Target, gamma-glutamylcyclotransferase AIG2-like domain-containing protein (possibly one domain of it): MARRTGKKATQERLYIAYGSNLNLPQMERRCPTAKVVGSSEIKNYELLFRGVATVEPKEGASVPVLLWKIEALDEAALDRYEGWPHLYRKEMMDVELEGKRISAMVYVMNDVRFLGMPSESYYKVIEEGYQTAGFDTAVLEHALERTEEMMKQEESQYQQQRFHDLDGFHL
Starting binder, a nanobody: EVKLVESGGGLVQPGGSLRLSCAASGSLSSLDIVGWYRQTPGKQRDLVADINSDDSILYGDSVKGRFTISRDNTKNTVYLQMNSLKPEDTAVYYCYGFYYGGPDYWGQGTQVTVSS

Predicted complex (target, then binder):
């Protein structure tokens, strides 16, 4: 509910971007008062695609991110873009910046979509953000490979569940 | 990929009504959110209203109860009915849309002026 949250645009918080909001031109249009604070990583998460980007727990993995300083109006705009709270939820995560532990908000997708490869144009938006931020694009390539591998796993589980449900249609 | 074009702006007296239209050149149903922002010179854009593909609607606090957003997918058009207009509603109104997590599409804007 957008009640009074935009009344005073001086309230600030830190926001972690790992997907299309790494793209500086896109963020400038969407969140004109947002400022990059630095780059970091979220540890023990992996990048995956469910049509668009998300992160999911994975021991030993990490995802490169930008930290943004955002105002209340910027957060309201991000909430609409992310489909909060239905598509993405907000979590607080710790990241390290210049040797200090920083707690910041991050959008993580709810379990409401199947894994799915991103469109070429969407992927290029993220890739551009990676290049500008100096992140290793091999992370994006690995995320595509992981997504495809896990799609096979999800399809197999769905087919097994469907056969189980047909046998258990008796339910 | 989707092109948005606004129409229906103009000059109106306080208390009057206007209806804005936003025509899409691509499939409007491919967007998760379509709606309206407005901007006055020197200020950030304010959300006016948007409508989700499942027909859930969000209104900005300042327009709630006075404005109504609606969508006609067969005409690829989104409408903003603005009633009980006030001088503070004077702004450029932009149609916008996106699918969640995707690129933004913006119209060029239409001027609405409310003055006596």
């Amino acid at each position: 509910m957008a009640r009074r949250t935009g009344k005073k645009a001086t309230q600030e918080r830190l926001y972690i971007a790992y997907g299309s909001n790494l793209n500086l031109p896109q963020m400038e249009r969407r969140c004109p008062t947002a400022k990059v604070v630095g780059s970091s990583e979220i540890k023990n998460y992996e990048l995956l695609f469910r049509g668009v980007a998300t992160v999911e727990p994975k021991e030993g993995a990490s995802v490169p991110v930008l930290l943004w300083k955002i105002e209340a109006l910027d957060e309201a705009a991000l909430d609409r873009y992310e489909g909060w709270p239905h598509l993405y939820r907000k979590e607080m995560m710790d990241v390290e910046l210049e040797g200090k532990r920083i707690s910041a908000m991050v959008y993580v997708m709810n379990d409401v979509r199947f894994l799915g490869m991103p469109s070429e144009s969407y992927y290029k938006v993220i890739e551009e953000g990676y290049q500008t931020a100096g992140f290793d694009t091999a992370v994006l390539e690995h995320a595509l490979e992981r997504t495809e591998e896990m799609m096979k796993q999800e399809e197999s589980q769905y087919q097994q569940q469907r056969f189980h449900d047909l046998d258990g249609f008796h339910l | 990929e989707v092109k948005l074009v606004e129409s229906g702006g103009g000059l109106v007296q306080p208390g009057g009504s206007l209806r804005l239209s936003c025509a899409a050149s691509g499939s409007l149903s491919s967007l998760d959110i379509v709606g309206w922002y407005r901007q006055t010179p020197g200020k950030q854009r304010d959300l006016v209203a948007d409508i989700n593909s499942d027909d859930s609607i969000l209104y900005g606090d300042s327009v709630k109860g006075r404005f109504t957003i609606s969508r006609d997918n067969t005409k690829n058009t989104v409408y903003l009915q603005m009633n009980s207009l006030k001088p503070e509603d004077t702004a450029v109104y932009y149609c916008y849309g996106f699918y969640y997590g995707g690129p933004d599409y913006w119209g060029q804007g239409t001027q609405v002026t409310v003055s006596s």

Residues are numbered sequentially along each chain, not by an antibody scheme. The effects on binding described here, like the structures, are computed from models and have not been tested by experiment.

The site on the target combines positive charge with aromatic and small residues. Helices supply Gln26, Glu28, Arg29, Arg30, Arg80, Tyr81, Glu82, Ser121 and Tyr122; a strand supplies Tyr88; loops supply Ser20, Val52, Gly83, Leu87, Arg113 and Ser119. In the starting binder, Asp50 and Leu58 of CDR2 meet target Arg80, the former through a salt bridge. In CDR3, Phe98 lies against target Arg80 and Tyr81, Tyr100 against Glu82 and Gly83, Gly101 and Gly102 make backbone hydrogen bonds to Tyr81, and Asp104 forms a salt bridge with Arg30. This binder is the first reference; each candidate is compared with the best design so far.

The binder bearing D50N/F98Y/Y100F is predicted to engage the target less tightly than the reference does, so the reference stays. In the reference, Asp50 pairs with target Arg80, while Phe98 and Tyr100 cover Arg80 through Gly83. The candidate's own contacts cannot be read reliably. Asparagine carries no charge to pair with Arg80, which may contribute, but the three changes are not separated.

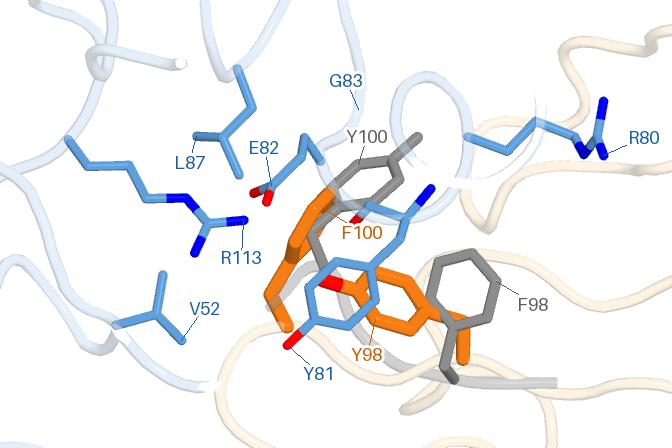
Y100F and F98Y near target Arg80, Tyr81, Glu82 and Gly83, laid onto the earlier pose, with old side chains gray, new ones orange and target residues blue. Each close-up shows one of several predicted models, with close polar atoms joined by dashes; a bond that most other predictions lack is treated as absent in the text.

Tagged N52Q/D104E, the binder is now predicted to bind the target more readily, and it becomes the reference. In CDR2, Asn52 has no steady contact, whereas Gln52 lies against target Arg80. In CDR3, Glu104 keeps the salt bridge with Arg30, adds one with Arg29 and touches Gln26. Ile33 of CDR1 also gains contact with Arg80. Glutamate's extra length probably helps it serve both arginines, although the gain belongs to the pair of changes.

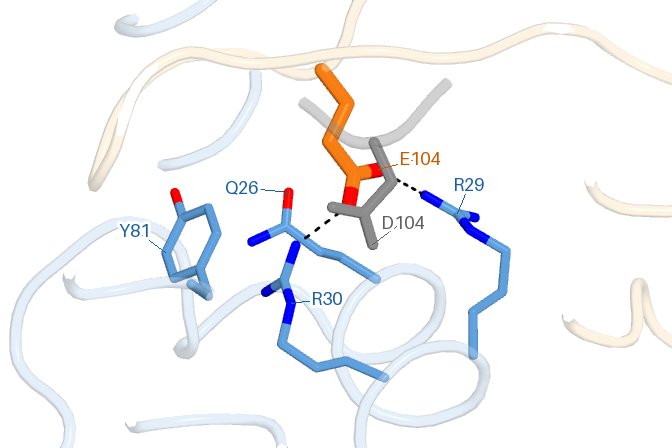
D104E near target Gln26, Arg29, Arg30 and Tyr81.

It is F98W/E104L that is being evaluated, and the resulting binder is predicted to be a far looser binder of the target than the reference, which is kept. Phe98 rests on target Tyr81, and Glu104 holds Arg29 and Arg30. The model does not settle where the new side chains go. Leucine is uncharged and cannot replace the salt bridges, a likely part of the loss; the effect of tryptophan remains unknown.

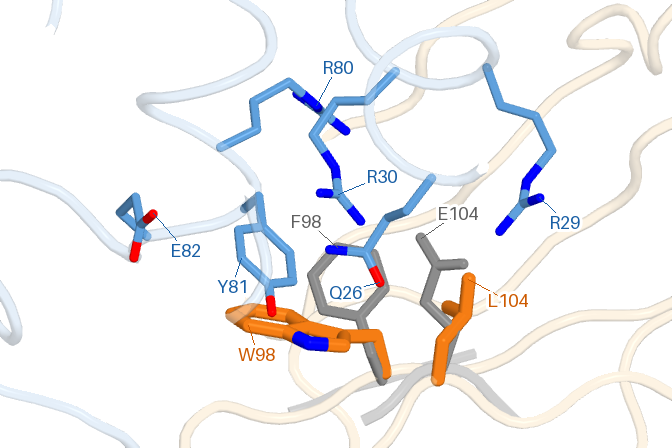
F98W and E104L near target Arg29, Arg30, Arg80 and Tyr81, laid onto the earlier pose.

The predicted binding outcome for I33Y/F98E/E104M, with the reference as the point of comparison, is a large loss; the reference is unchanged. Ile33 touches target Arg80, Phe98 touches Tyr81, and Glu104 pairs with Arg29 and Arg30. No dependable contacts can be assigned to the replacements. Methionine, like leucine, lacks the charge needed at 104, which probably matters, but three positions change together.

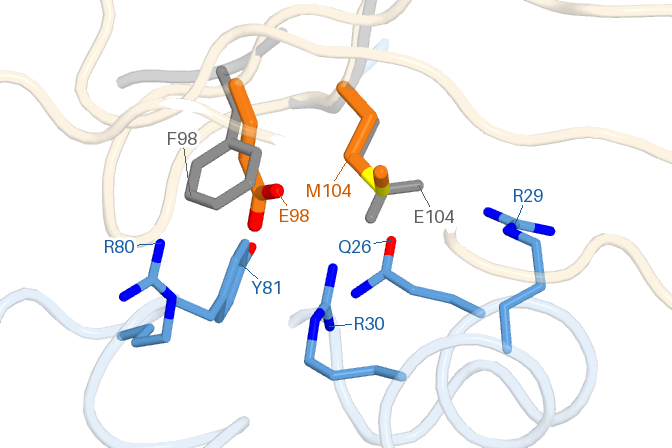
F98E and E104M near target Arg29, Arg30, Arg80 and Tyr81, laid onto the earlier pose.

If F98N/Y99K is introduced, the predicted verdict for binding is improvement, and this candidate becomes the reference. Phe98 had rested on target Tyr81 and Tyr99 had grazed Val52; Asn98 and Lys99 now make only slight contact with Tyr81. Nearby, the Gly101 backbone gains a hydrogen bond to Tyr122. That bond may help, but the contacts do not fully explain the gain or divide it between the two changes.

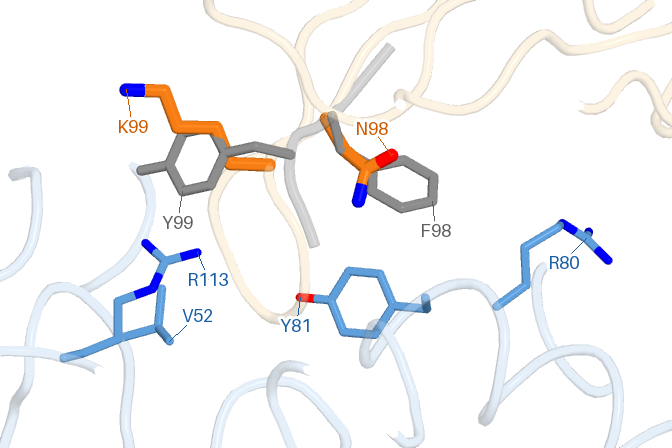
F98N and Y99K near target Val52, Arg80, Tyr81 and Arg113.

Predicted affinity class for Y100F/G102S: badly compromised, so the reference stands. Phe100 still covers target Glu82 and Gly83 and also reaches Arg80. Ser102, however, lacks the backbone hydrogen bond that Gly102 makes to Tyr81, and Gly101 loses one to the same residue. New contacts from Ile33 and Tyr37 to Tyr81 do not compensate. The added side chain at 102 may disturb this backbone pairing.

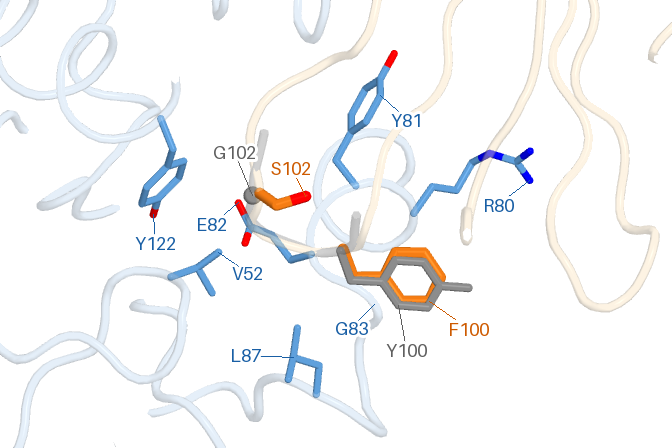
Y100F and G102S near target Arg80, Tyr81, Glu82, Gly83 and Tyr122.

The binder bearing I33L/D50P is predicted to engage the target far less tightly than the reference does, and it is not carried forward. In the reference, Ile33 touches target Arg80 and Asp50 forms a salt bridge with it. The candidate's interface is too uncertain to describe. Proline has no charge to offer Arg80, the plainest likely cause, though the leucine change cannot be excluded.

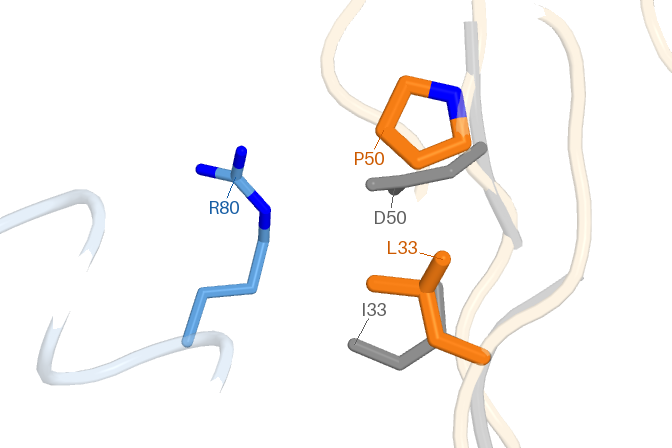
I33L and D50P near target Arg80, laid onto the earlier pose.

Tagged G101F/G102M/E104Q, the binder is now predicted to bind the target far less readily; the reference remains. The two glycines supply backbone hydrogen bonds to target Tyr81, with Gly101 also reaching Tyr122, and Glu104 pairs with Arg29 and Arg30. None of these contacts can be confirmed in the candidate. Two bulky side chains replace glycines while glutamine removes a charge, and either could plausibly contribute.

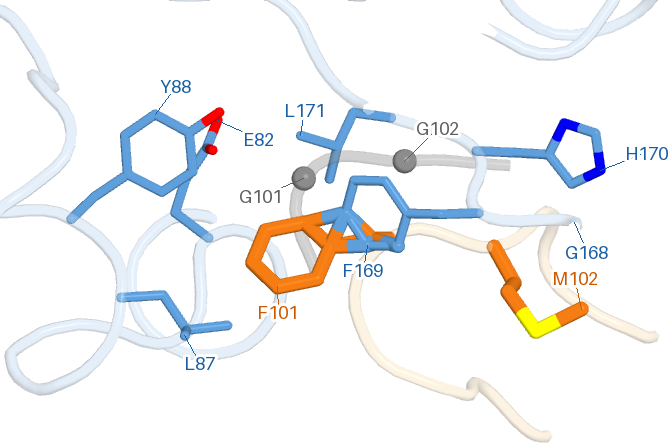
G101F and G102M near target Glu82, Leu87, Tyr88 and Phe169.

It is D50N/Y100M/G101L that is being evaluated, and the resulting binder is predicted to be a far looser binder of the target than the reference, which is retained. Asp50 pairs with target Arg80, Tyr100 lies against Glu82 and Gly83, and the Gly101 backbone bonds to Tyr81 and Tyr122. The replacements have no trustworthy placement. Lost charge at 50 and added bulk at 101 are both reasonable suspects, but neither is isolated.

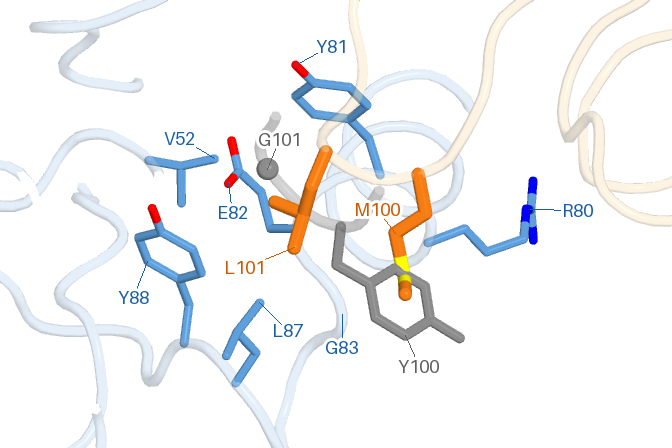
Y100M and G101L near target Arg80, Tyr81, Glu82, Gly83 and Tyr88.

The predicted binding outcome for D50T/Y100H, with the reference as the point of comparison, is a large loss, and the reference holds. Thr50 has no steady contact in place of the salt bridge to target Arg80. His100 leaves Glu82 and Gly83 for Val52, Tyr81 and Tyr122, and its side chain bonds to the Tyr81 backbone. The whole binder adopts a different pose. Threonine's lack of charge may contribute, but the pair cannot be untangled.

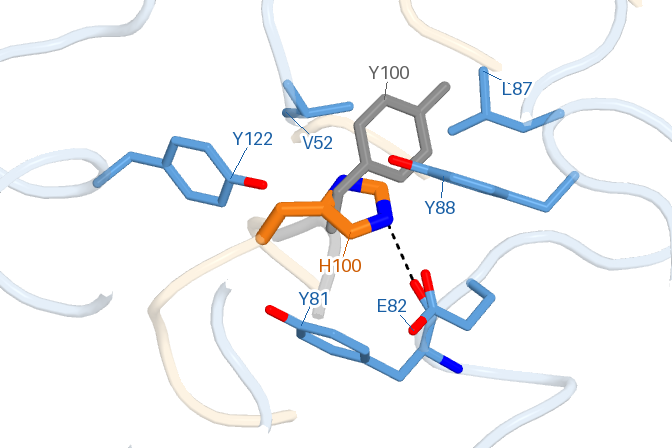
Y100H near target Val52, Tyr81, Glu82 and Tyr122, with the old binder laid onto the new pose.

If N98W/Y100V is introduced, the predicted verdict for binding is severe impairment; the reference does not change. Asn98 only grazes target Tyr81, whereas Tyr100 lies against Glu82 and Gly83. The new contacts are unresolved. Valine is smaller and has no aromatic ring, so it may cover that patch poorly, while the share due to tryptophan is unclear.

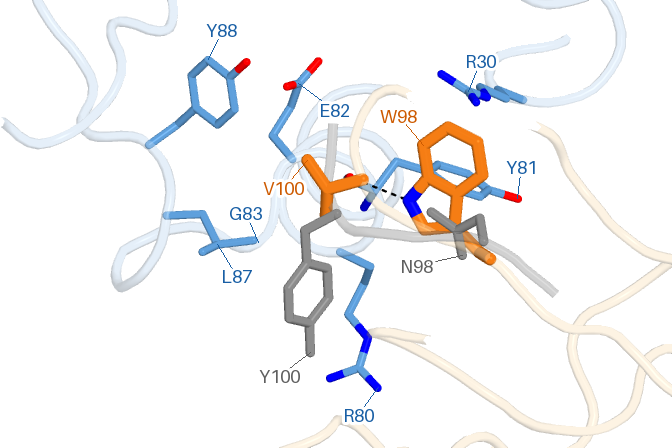
N98W and Y100V near target Arg80, Tyr81, Glu82 and Gly83.

Predicted affinity class for I33T/S53R/Y100F: improved, and this candidate becomes the reference. Thr33 touches target Arg80 more lightly than Ile33 did, and Arg53, like Ser53, has no steady contact. Phe100 keeps the contact with Glu82 and Gly83 without tyrosine's hydroxyl. Meanwhile, the unchanged Gln52 gains a side-chain hydrogen bond to the Arg80 backbone. This bond may account for some of the gain, which cannot be assigned to any one change.

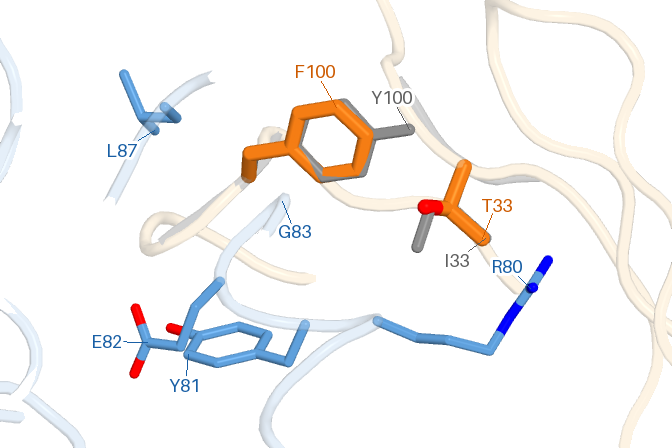
I33T and Y100F near target Arg80, Tyr81, Glu82 and Gly83.

The binder bearing S56T/G101W/G102D is predicted to engage the target far less tightly than the reference does, so it is set aside. Ser56 of CDR2 makes only slight contact with target Arg80, while Gly101 and Gly102 carry the backbone bonds to Tyr81. The candidate's contacts are not resolved. Large tryptophan and charged aspartate in place of two glycines probably disrupt that pairing, though their effects are not separated.

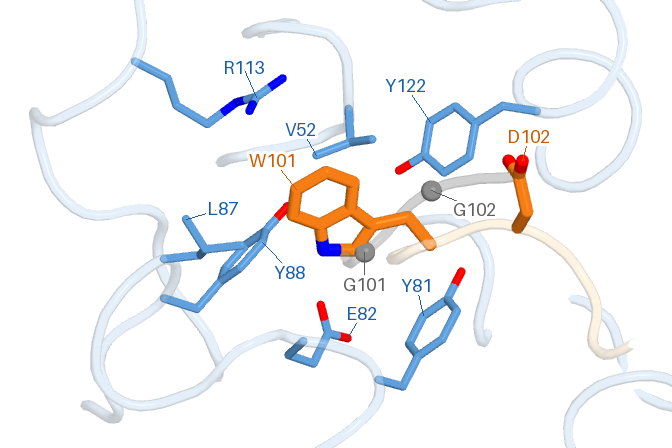
G101W and G102D near target Val52, Tyr81, Tyr88 and Tyr122.

Tagged D32F/G102R, the binder is now predicted to bind the target far less readily, and the reference is kept. Asp32 of CDR1 lies at the edge, grazing target Arg113, while Gly102 bonds to Tyr81 through its backbone. The new side chains cannot be placed with confidence. A long arginine where glycine has no side chain is the likelier problem, but losing the negative charge at 32 could also matter.

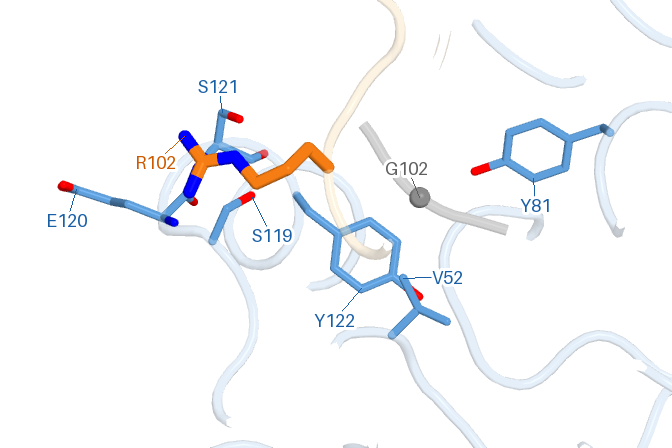
G102R near target Val52, Tyr81, Ser121 and Tyr122, laid onto the earlier pose.

It is K99S/G102D that is being evaluated, and the resulting binder is predicted to be a far looser binder of the target than the reference, which stays in place. Lys99 makes slight contact with target Tyr81, and Gly102 gives its backbone bond to the same residue. Neither replacement has a clear position in the model. The result again fits a need for glycine at 102, without excluding a contribution from serine at 99.

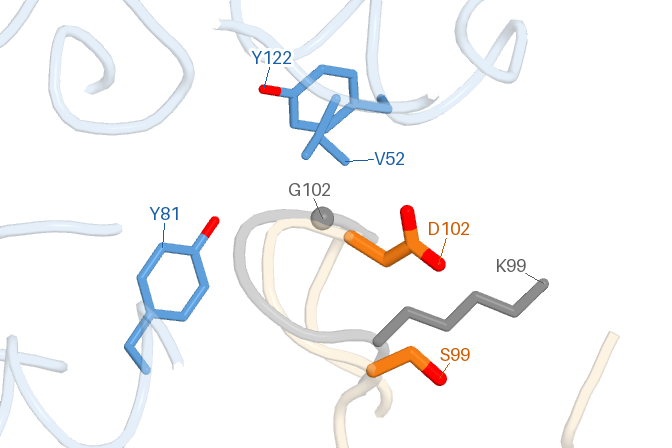
K99S and G102D near target Val52, Tyr81 and Tyr122.

The overall best is the I33T/S53R/Y100F candidate, which also carries N52Q, F98N, Y99K and D104E. It is predicted to bind far better than the starting binder, and its modeled interface is confident.

Final binder: EVKLVESGGGLVQPGGSLRLSCAASGSLSSLDTVGWYRQTPGKQRDLVADIQRDDSILYGDSVKGRFTISRDNTKNTVYLQMNSLKPEDTAVYYCYGNKFGGPEYWGQGTQVTVSS

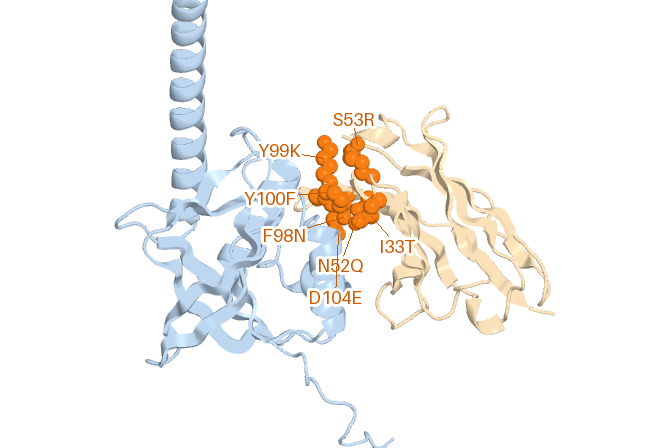
The whole final complex, with the target pale blue, the binder pale orange and the side chains that differ from the start shown as orange spheres.

For this target, the predictions favor a binder that answers the arginines with negative charge and keeps the middle of CDR3 slim. Asp50 pairs with target Arg80, and every candidate that replaces it, with asparagine, proline or threonine, is predicted to do worse. At 104, glutamate serves Arg29 and Arg30; leucine, methionine and glutamine all appear in losing candidates. Gly101 and Gly102 are best left as glycine, because their backbones bond to Tyr81 and every larger residue tried there accompanies a large predicted loss. All these losses come from combined changes, so the lessons are strong patterns rather than isolated proofs.

At 100, an aromatic ring against Glu82 and Gly83 seems useful. Phenylalanine appears in both losing and winning candidates, so tyrosine's hydroxyl looks dispensable, while methionine, valine and histidine appear only in losing ones. At 52, glutamine gives Arg80 a longer polar partner than asparagine. Positions 33, 98 and 99 are less clear: threonine, asparagine and lysine sit in the best design, yet their contacts are slight. Around this core, Leu58 against Arg80, Pro103 against Tyr122, Trp106 against Arg29 and Gln44 bonded to Glu28 were never varied, and keeping them is the cautious choice. What to avoid, on these predictions, is uncharged side chains at 50 or 104 and any side chain at all at 101 or 102.